A patch of exposed strands bordered by loops poses a mixed chemical problem: a binder has to cover greasy side chains while offering partners to the charged groups and bare backbone around them. The site here was such a patch, on an IrrE N-terminal-like domain-containing protein from Furfurilactobacillus, and the binder was a nanobody. All structures and binding changes described here came from computational prediction, not from experiment.

Target sequence: MSNQTVLEYLNRLAADNQIKIFWLNQLHEFTTPACDTQTRKIVMNPNWHNANQIPFQLAHEIAHVLISDNSDRILYFSSAANHSKIEMEANKKAVELLIPEYLEYADPANINANDFVDQFSVPHFLSNFAQEVLSNCSRSQE

Starting nanobody: QVQLQESGGGLVQPGGSLRLSCAASGTTISDDIMGWYRQAPGKERELVASIMLYDRKYYAESVEGRFTISRDNVKNTLYLQMNSLKPEDTAMYYCRDYDDNSWGQGTQVTVSS

Modelled complex:
């Protein structure tokens, strides 16, 4: 599956949720993406040093906005411990956002967490969570 | 009708300083993603500095440590403070508002001995 197909899906998801994405050309290759959950804006770096990671980065920033819709914004930014927990929540939400797209194009005979993680350059520490989400999708189809 | 008006360019000796201003009208820039670009003759327009979400600032490597981007929300104006200017900084400098994809007309900066 191509990065372009995944990015088109994520662009549509963002638009459906009133999120604006700004792709800033000429940023340095290590400049990280960011979002502002209040104004619902995301800044992405198309020059990121590992282009395969860009779809997961975008899914992660979209996840921040979606999570904040259910949270008090003051609490969201108020402590380092909450920050670390919020980053992990965003990672997990990003996996949840990407799995439906993976399933749309995956070979039914080769659906597994390792394949998903490899195709989307998902951080490997999320592999067990990805497996859990994929297993839940199998049960839902029963 | 968004209008961006740059000013503050001019002729300056190497090592000198200039402050560019970009006055905005027809929009409020306080939450906008803004940038300064420059274009030297025969070269592509390049990003010099931007002010992004939560006033996070980006600088091109060629200007890091010498240039400072800032904005004054009361005056609705974007600034570029340029210190330790070099002949290589000679260019037309443009202000950009990413939120409405608007550009100013540019202000010329010339650094020569």
């Amino acid at each position: 599956m191509s990065n372009q197909t995944v990015l088109e899906y994520l662009n549509r998801l963002a638009a459906d949720n009133q999120i604006k994405i700004f792709w800033l050309n000429q940023l340095h290759e290590f400049t990280t993406p960011a979002c502002d959950t209040q104004t619902r804006k995301i800044v992405m770096n198309p020059n990121w040093h590992n282009a395969n990671q860009i779809p997961f980065q975008l899914a992660h920033e979209i996840a921040h906005v979606l999570i904040s819709d259910n949270s008090d914004r003051i609490l969201y930014f108020s402590s380092a411990a909450n920050h670390s927990k919020i980053e992990m929540e965003a990672n997990k939400k990003a996996v949840e956002l990407l799995i439906p797209e993976y399933l749309e194009y995956a070979d039914p005979a080769n659906i597994n967490a390792n394949d998903f993680v490899d195709q989307f350059s998902v951080p490997h520490f999320l592999s067990n969570f990805a497996q859990e989400v994929l297993s839940n999708c199998s049960r839902s189809q029963e | 009708q968004v209008q961006l008006q740059e000013s503050g360019g001019g002729l300056v000796q190497p090592g000198g300083s200039l402050r560019l201003s970009c006055a905005a009208s027809g929009t409020t820039i306080s939450d906008d993603i803004m940038g300064w670009y420059r274009q030297a003759p025969g070269k592509e327009r390049e990003l010099v500095a931007s002010i992004m979400l939560y006033d996070r600032k980006y600088y091109a490597e060629s200007v890091e440590g010498r240039f400072t981007i800032s904005r004054d929300n009361v005056k609705n104006t974007l600034y570029l403070q340029m210190n330790s200017l070099k002949p290589e900084d000679t260019a037309m400098y443009y202000c950009r508002d990413y939120d409405d994809n608007s550009w100013g007309q540019g202000t010329q900066v010339t650094v020569s001995s």

Residues are numbered sequentially along each chain, not by an antibody scheme. In the starting model, the binder's Ile33, Met52, Leu53 and Tyr98 covered a strand surface that included the target's Phe22, Leu24 and Val43, while the binder's Tyr58 and several framework residues met the target loop from Gln26 to His28. A script chose the edits, and each variant was built on and compared with the reference, the best design up to that point.

## Positions 50 and 98

Changing the binder's serine 50 to glutamate and tyrosine 98 to valine gave a large predicted loss. Ser50, in CDR2, had only grazed the target's Leu24, whereas Tyr98, in CDR3, had rested on both Phe22 and Leu24. The variant could not be placed reliably on the target. Losing a broad ring or bringing a charge near a greasy surface could each be costly, but the two effects could not be separated.

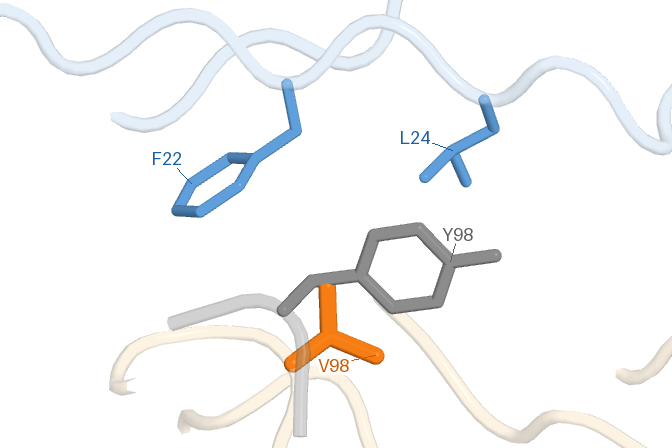
Tyrosine 98 to valine, with the old side chain in gray, the new one in orange and the target's Phe22 and Leu24 in blue. In every panel, a dashed line is a polar contact in that particular model; some don't hold up in repeat predictions, and the text doesn't count them.

## Tyrosine at 33

With isoleucine 33 changed to tyrosine in CDR1, the nanobody was predicted to bind far worse. Ile33 had nestled against the target's Phe22, Leu24 and Val43, and no trustworthy binding arrangement emerged for its replacement. A long, rigid ring probably did not fit where a compact branched side chain had.

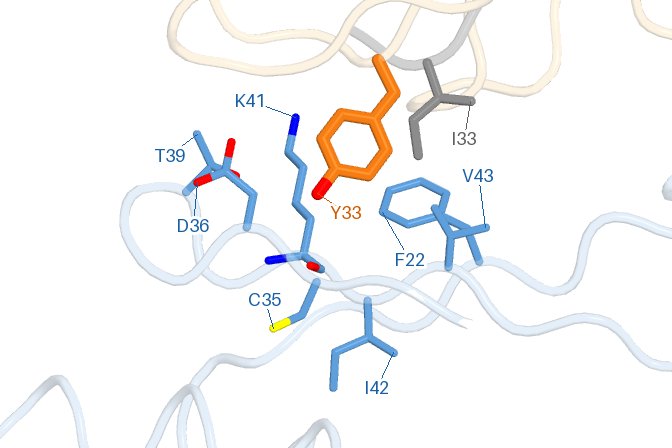
Isoleucine 33 to tyrosine, among target residues including Phe22, Lys41 and Val43.

## Tyrosine at 53

The CDR2 edit of leucine 53 to tyrosine was predicted to destabilize the complex severely. Leu53 had lain across the target's Ala34, Cys35, Asp36, Lys41 and Val43. The variant's position was too uncertain to read contacts from, but such an enclosed spot plausibly lacked room for a ring.

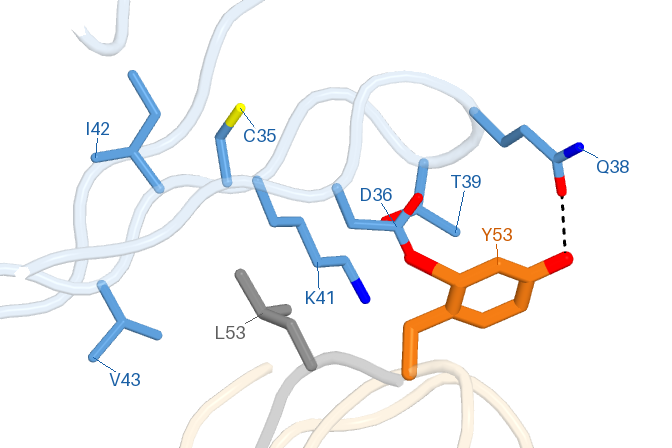
Leucine 53 to tyrosine, with target residues including Cys35, Asp36, Lys41 and Val43.

## Arginines at 58 and 98

Editing both tyrosine 58 and tyrosine 98 to arginine made a much poorer predicted binder. Tyr58, in CDR2, had leaned on the target's Leu27 and His28 and hydrogen-bonded to the backbone of Gln26 and His28, while Tyr98 had covered the target's Phe22 and Leu24. No dependable complex was obtained. Flexible, charged arginine may have been a poor substitute for a flat ring at either position, or at both.

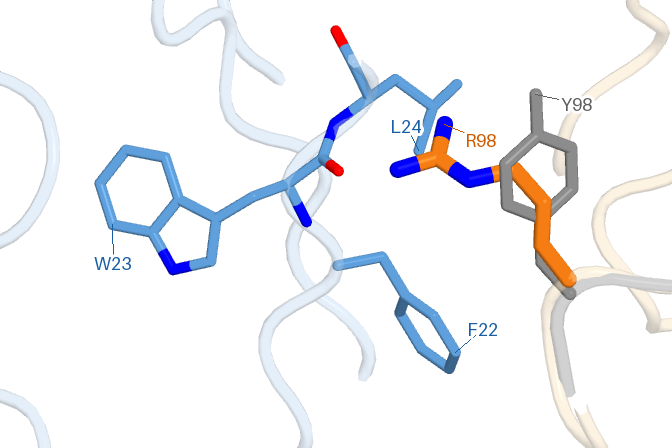
Tyrosine 98 to arginine, overlaid on the earlier design's pose beside the target's Phe22, Trp23 and Leu24.

## Glutamine at 32

Changing aspartate 32 to glutamine in CDR1 left predicted binding about the same. Both side chains made only glancing contact with the target's Lys41, which suggests that the negative charge contributed little in this setting. The starting design remained the reference.

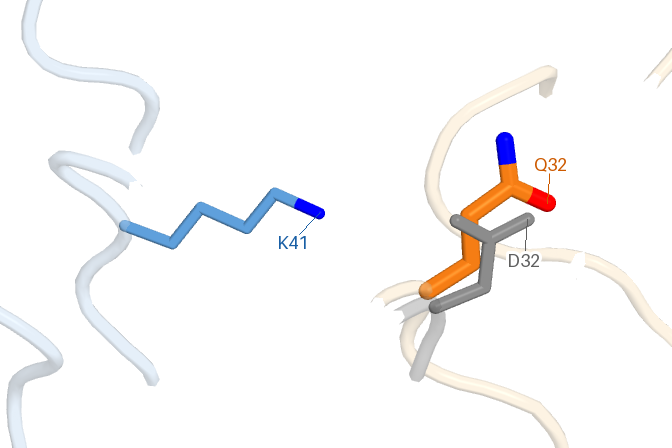
Aspartate 32 to glutamine, near the target's Lys41.

## Positions 31 and 52

Together, aspartate 31 to glutamate and methionine 52 to leucine produced a predicted gain. In CDR1, Glu31 kept the hydrogen bond from its backbone to the target's Lys41 and, being a carbon longer, also reached Thr39. In CDR2, Leu52 sat against the target's Leu24, as methionine had.

The surroundings shifted too. The binder's Ser50 and Tyr54 gained hydrogen bonds to the target's Gln26 and the backbone of its Cys35, respectively, and the binder's Tyr58 settled against Gln26. Meanwhile, the binder's Ile33 left Leu24, and its framework residues Arg45 and Leu47 lost their backbone bonds to Gln26. Neither edit could be credited alone, and both were carried into the new reference.

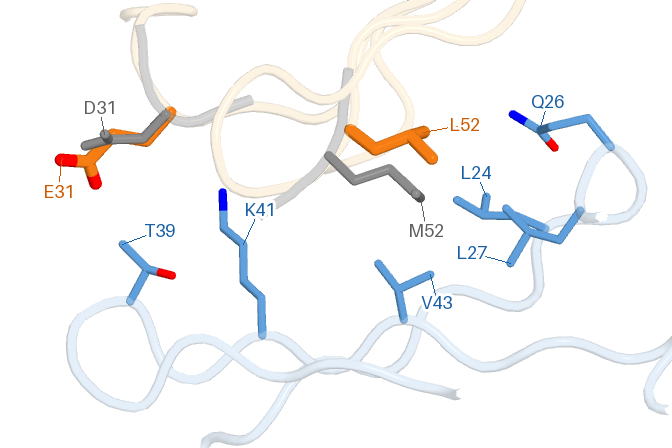
Aspartate 31 to glutamate and methionine 52 to leucine, with target residues including Leu24, Gln26, Thr39 and Lys41.

## Positions 52 and 53

A variant combining leucine 52 to glycine with leucine 53 to methionine was predicted to bind much worse. The two leucines had covered the target from Leu24 across to Cys35 and Val43, and without them the model found no convincing placement. Glycine removes a side chain and loosens a loop, and methionine is floppier than leucine, so the pair may have cost CDR2 both surface and shape.

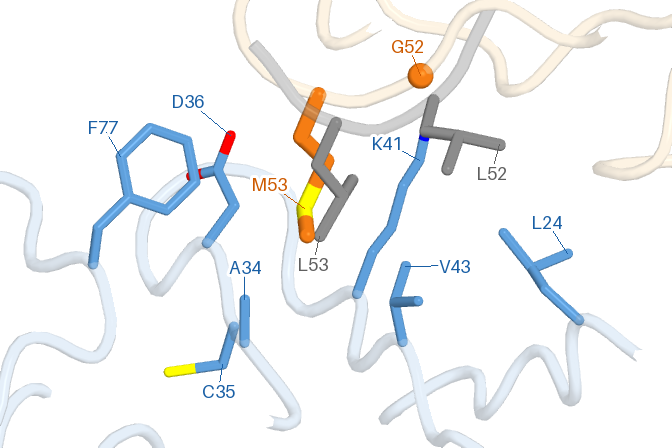
Leucine 52 to glycine and leucine 53 to methionine, with target residues including Leu24, Cys35 and Val43.

## Asparagine at 54

The CDR2 edit of tyrosine 54 to asparagine was predicted to stabilize the complex. Asn54 kept the hydrogen bond to the backbone of the target's Cys35 but gave up the ring's contact with Asp36. Elsewhere, the binder's Arg45 and Leu47 recovered their bonds to the target's Gln26, and its Ile33 settled onto the target's Val43. The binder's Ser50, Leu52 and Leu53 lost their respective contacts with the target's Gln26, Leu24 and Ala34.

A smaller residue making the same hydrogen bond may have let the nanobody seat more comfortably. This variant became the reference.

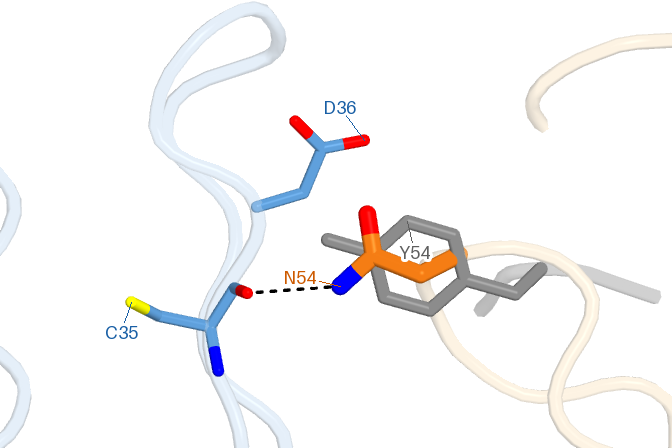
Tyrosine 54 to asparagine, beside the target's Cys35 and Asp36.

## Serine at 53

Changing leucine 53 to serine gave a poorer predicted binder. Leucine's packing against the target's Cys35, Asp36, Lys41, Ile42 and Val43 gave way to hydrogen bonds with Asp36 and Thr39. The binder's Leu52 and Arg56 picked up contacts, but its Ile33 lost the target's Val43 and its Tyr58 let go of the target's His28. The new polar bonds, which must compete with water, apparently did not repay the lost packing.

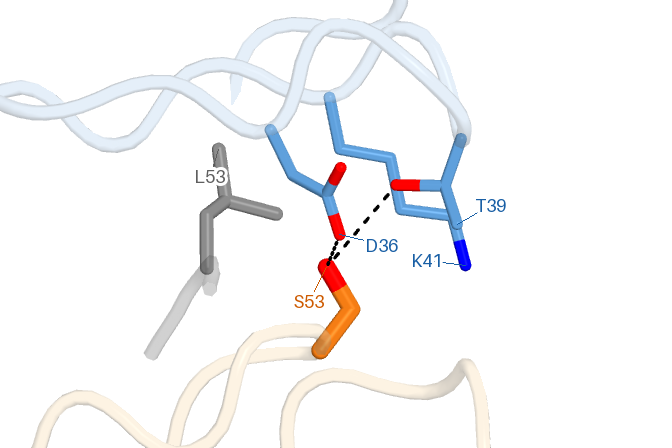
Leucine 53 to serine, with the old binder laid onto the new pose near the target's Asp36, Thr39 and Lys41.

## Phenylalanine at 58

A predicted loss followed the edit of tyrosine 58 to phenylalanine. The ring still rested on the target's Leu27 and His28, but the hydrogen bond to the His28 backbone was gone. Because the two side chains differ only by a hydroxyl, that bond was the likeliest explanation.

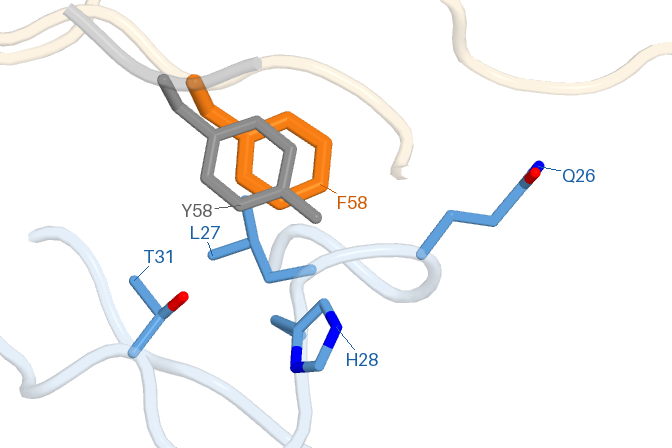
Tyrosine 58 to phenylalanine, beside the target's Gln26, Leu27, His28 and Thr31.

## Phenylalanine at 33

Changing isoleucine 33 to phenylalanine was predicted to destabilize the complex greatly. Phe33 kept contact with the target's Phe22 and Val43 and added Lys41, and the binder's Leu52 reached Val43. However, the binder's Leu53 lost the target's Lys41 and Ile42, and its Arg45 lost the bond to the target's Gln26. The ring seems to have crowded Leu53 aside. Since tyrosine had also fared badly here, bulk was a better suspect than polarity.

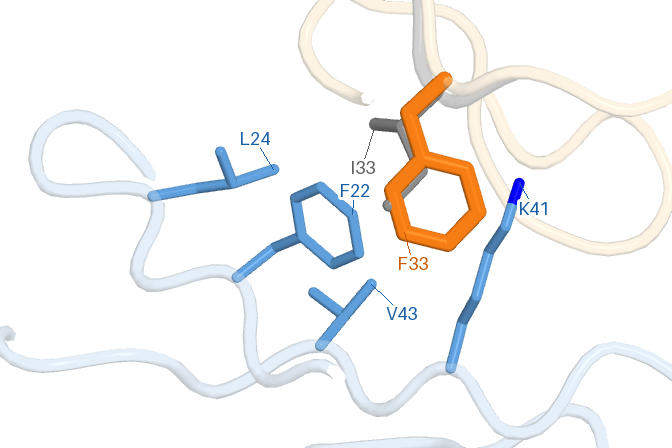
Isoleucine 33 to phenylalanine, with the target's Phe22, Leu24, Lys41 and Val43.

## Phenylalanines at 58 and 98

With tyrosine 58 and tyrosine 98 both changed to phenylalanine, the nanobody was predicted to bind worse. Each ring kept its packing partners, but position 58 again lost its bond to the target's His28 backbone, and the binder's Arg45 lost its bond to the target's Gln26. The edit at 58 had produced a loss by itself and could have accounted for this one.

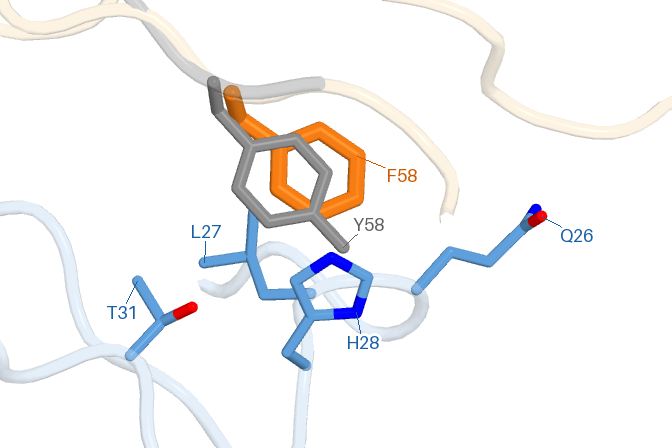
Tyrosine 58 to phenylalanine in the double variant, with the target's Gln26, Leu27, His28 and Thr31.

## Tyrosine at 53, in a new setting

Repeated on the current reference, leucine 53 to tyrosine brought a large predicted loss. Leucine had fitted among the target's Cys35, Asp36, Lys41, Ile42 and Val43, and the tyrosine variant once more had no reliable position. New neighbors at binder positions 52 and 54 had apparently made no room for the ring.

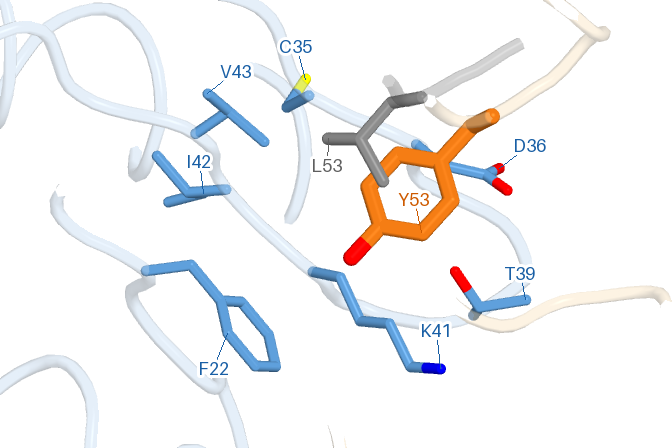
Leucine 53 to tyrosine, with target residues including Cys35, Asp36, Ile42 and Val43.

## Phenylalanine at 98

On its own, tyrosine 98 to phenylalanine made no appreciable difference to predicted binding. Phe98 stayed on the target's Leu24, though it no longer packed against Phe22. The hydroxyl therefore seemed dispensable, which also pointed to position 58 as the source of the loss in the double phenylalanine variant. The reference kept Tyr98.

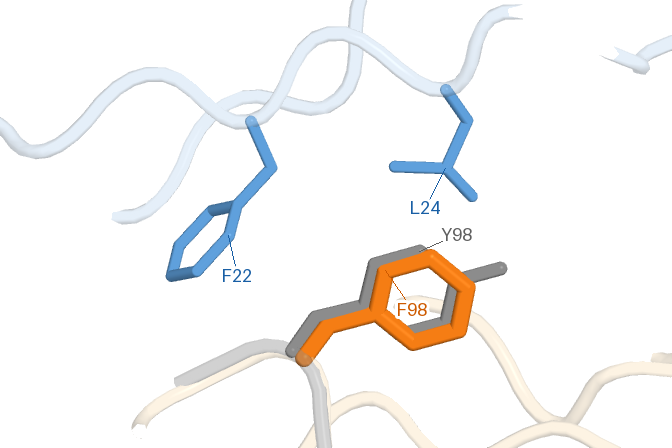
Tyrosine 98 to phenylalanine, beside the target's Phe22 and Leu24.

## Tyrosine at 100

The CDR3 edit of aspartate 100 to tyrosine was predicted to be roughly neutral. Neither side chain made lasting contact with the target, which probably explains why so large a chemical change mattered so little. The edit was not kept.

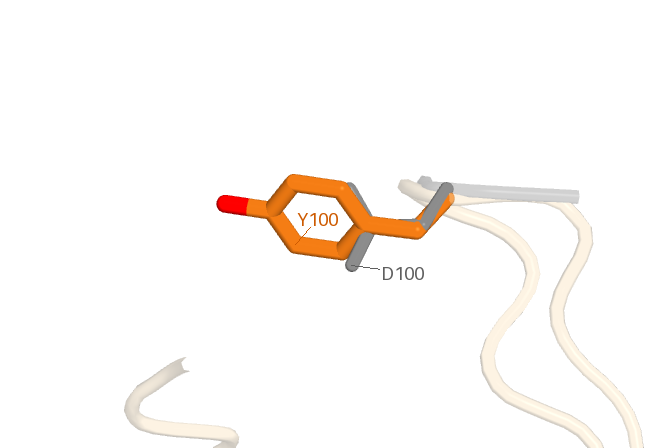
Aspartate 100 to tyrosine, with no target residue close enough to be drawn.

## What the predictions favor

The best design overall carried aspartate 31 to glutamate, methionine 52 to leucine and tyrosine 54 to asparagine. It was a far better predicted binder than the starting nanobody, with an interface modelled at moderate confidence.

Final nanobody: QVQLQESGGGLVQPGGSLRLSCAASGTTISEDIMGWYRQAPGKERELVASILLNDRKYYAESVEGRFTISRDNVKNTLYLQMNSLKPEDTAMYYCRDYDDNSWGQGTQVTVSS

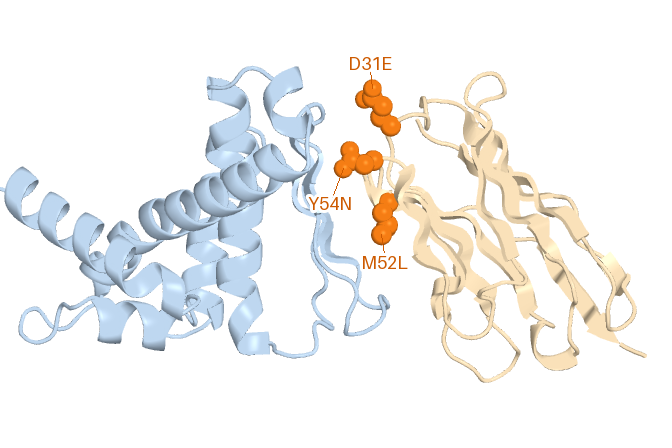
The whole final complex, with the target in pale blue, the binder in pale orange and the side chains that differ from the start as orange spheres.

Against this target, the predictions favor medium-sized, branched hydrophobic side chains on the strands: the binder's Ile33 on the target's Phe22 and Val43, and the binder's Leu53 between the target's Cys35 and Val43. An aromatic ring at binder position 98 covers the target's Leu24, with or without a hydroxyl.

Around that core, they favor hydrogen bonds to the target's backbone, from a small Asn54 to Cys35 and from the Tyr58 hydroxyl to His28. The binder's Glu31 and Leu52 are supported only as a pair, while positions 32 and 100 each tolerated the one substitution tried. The changes to avoid are aromatic rings at 33 or 53, a small polar residue in place of Leu53, and removal of the hydroxyl at 58.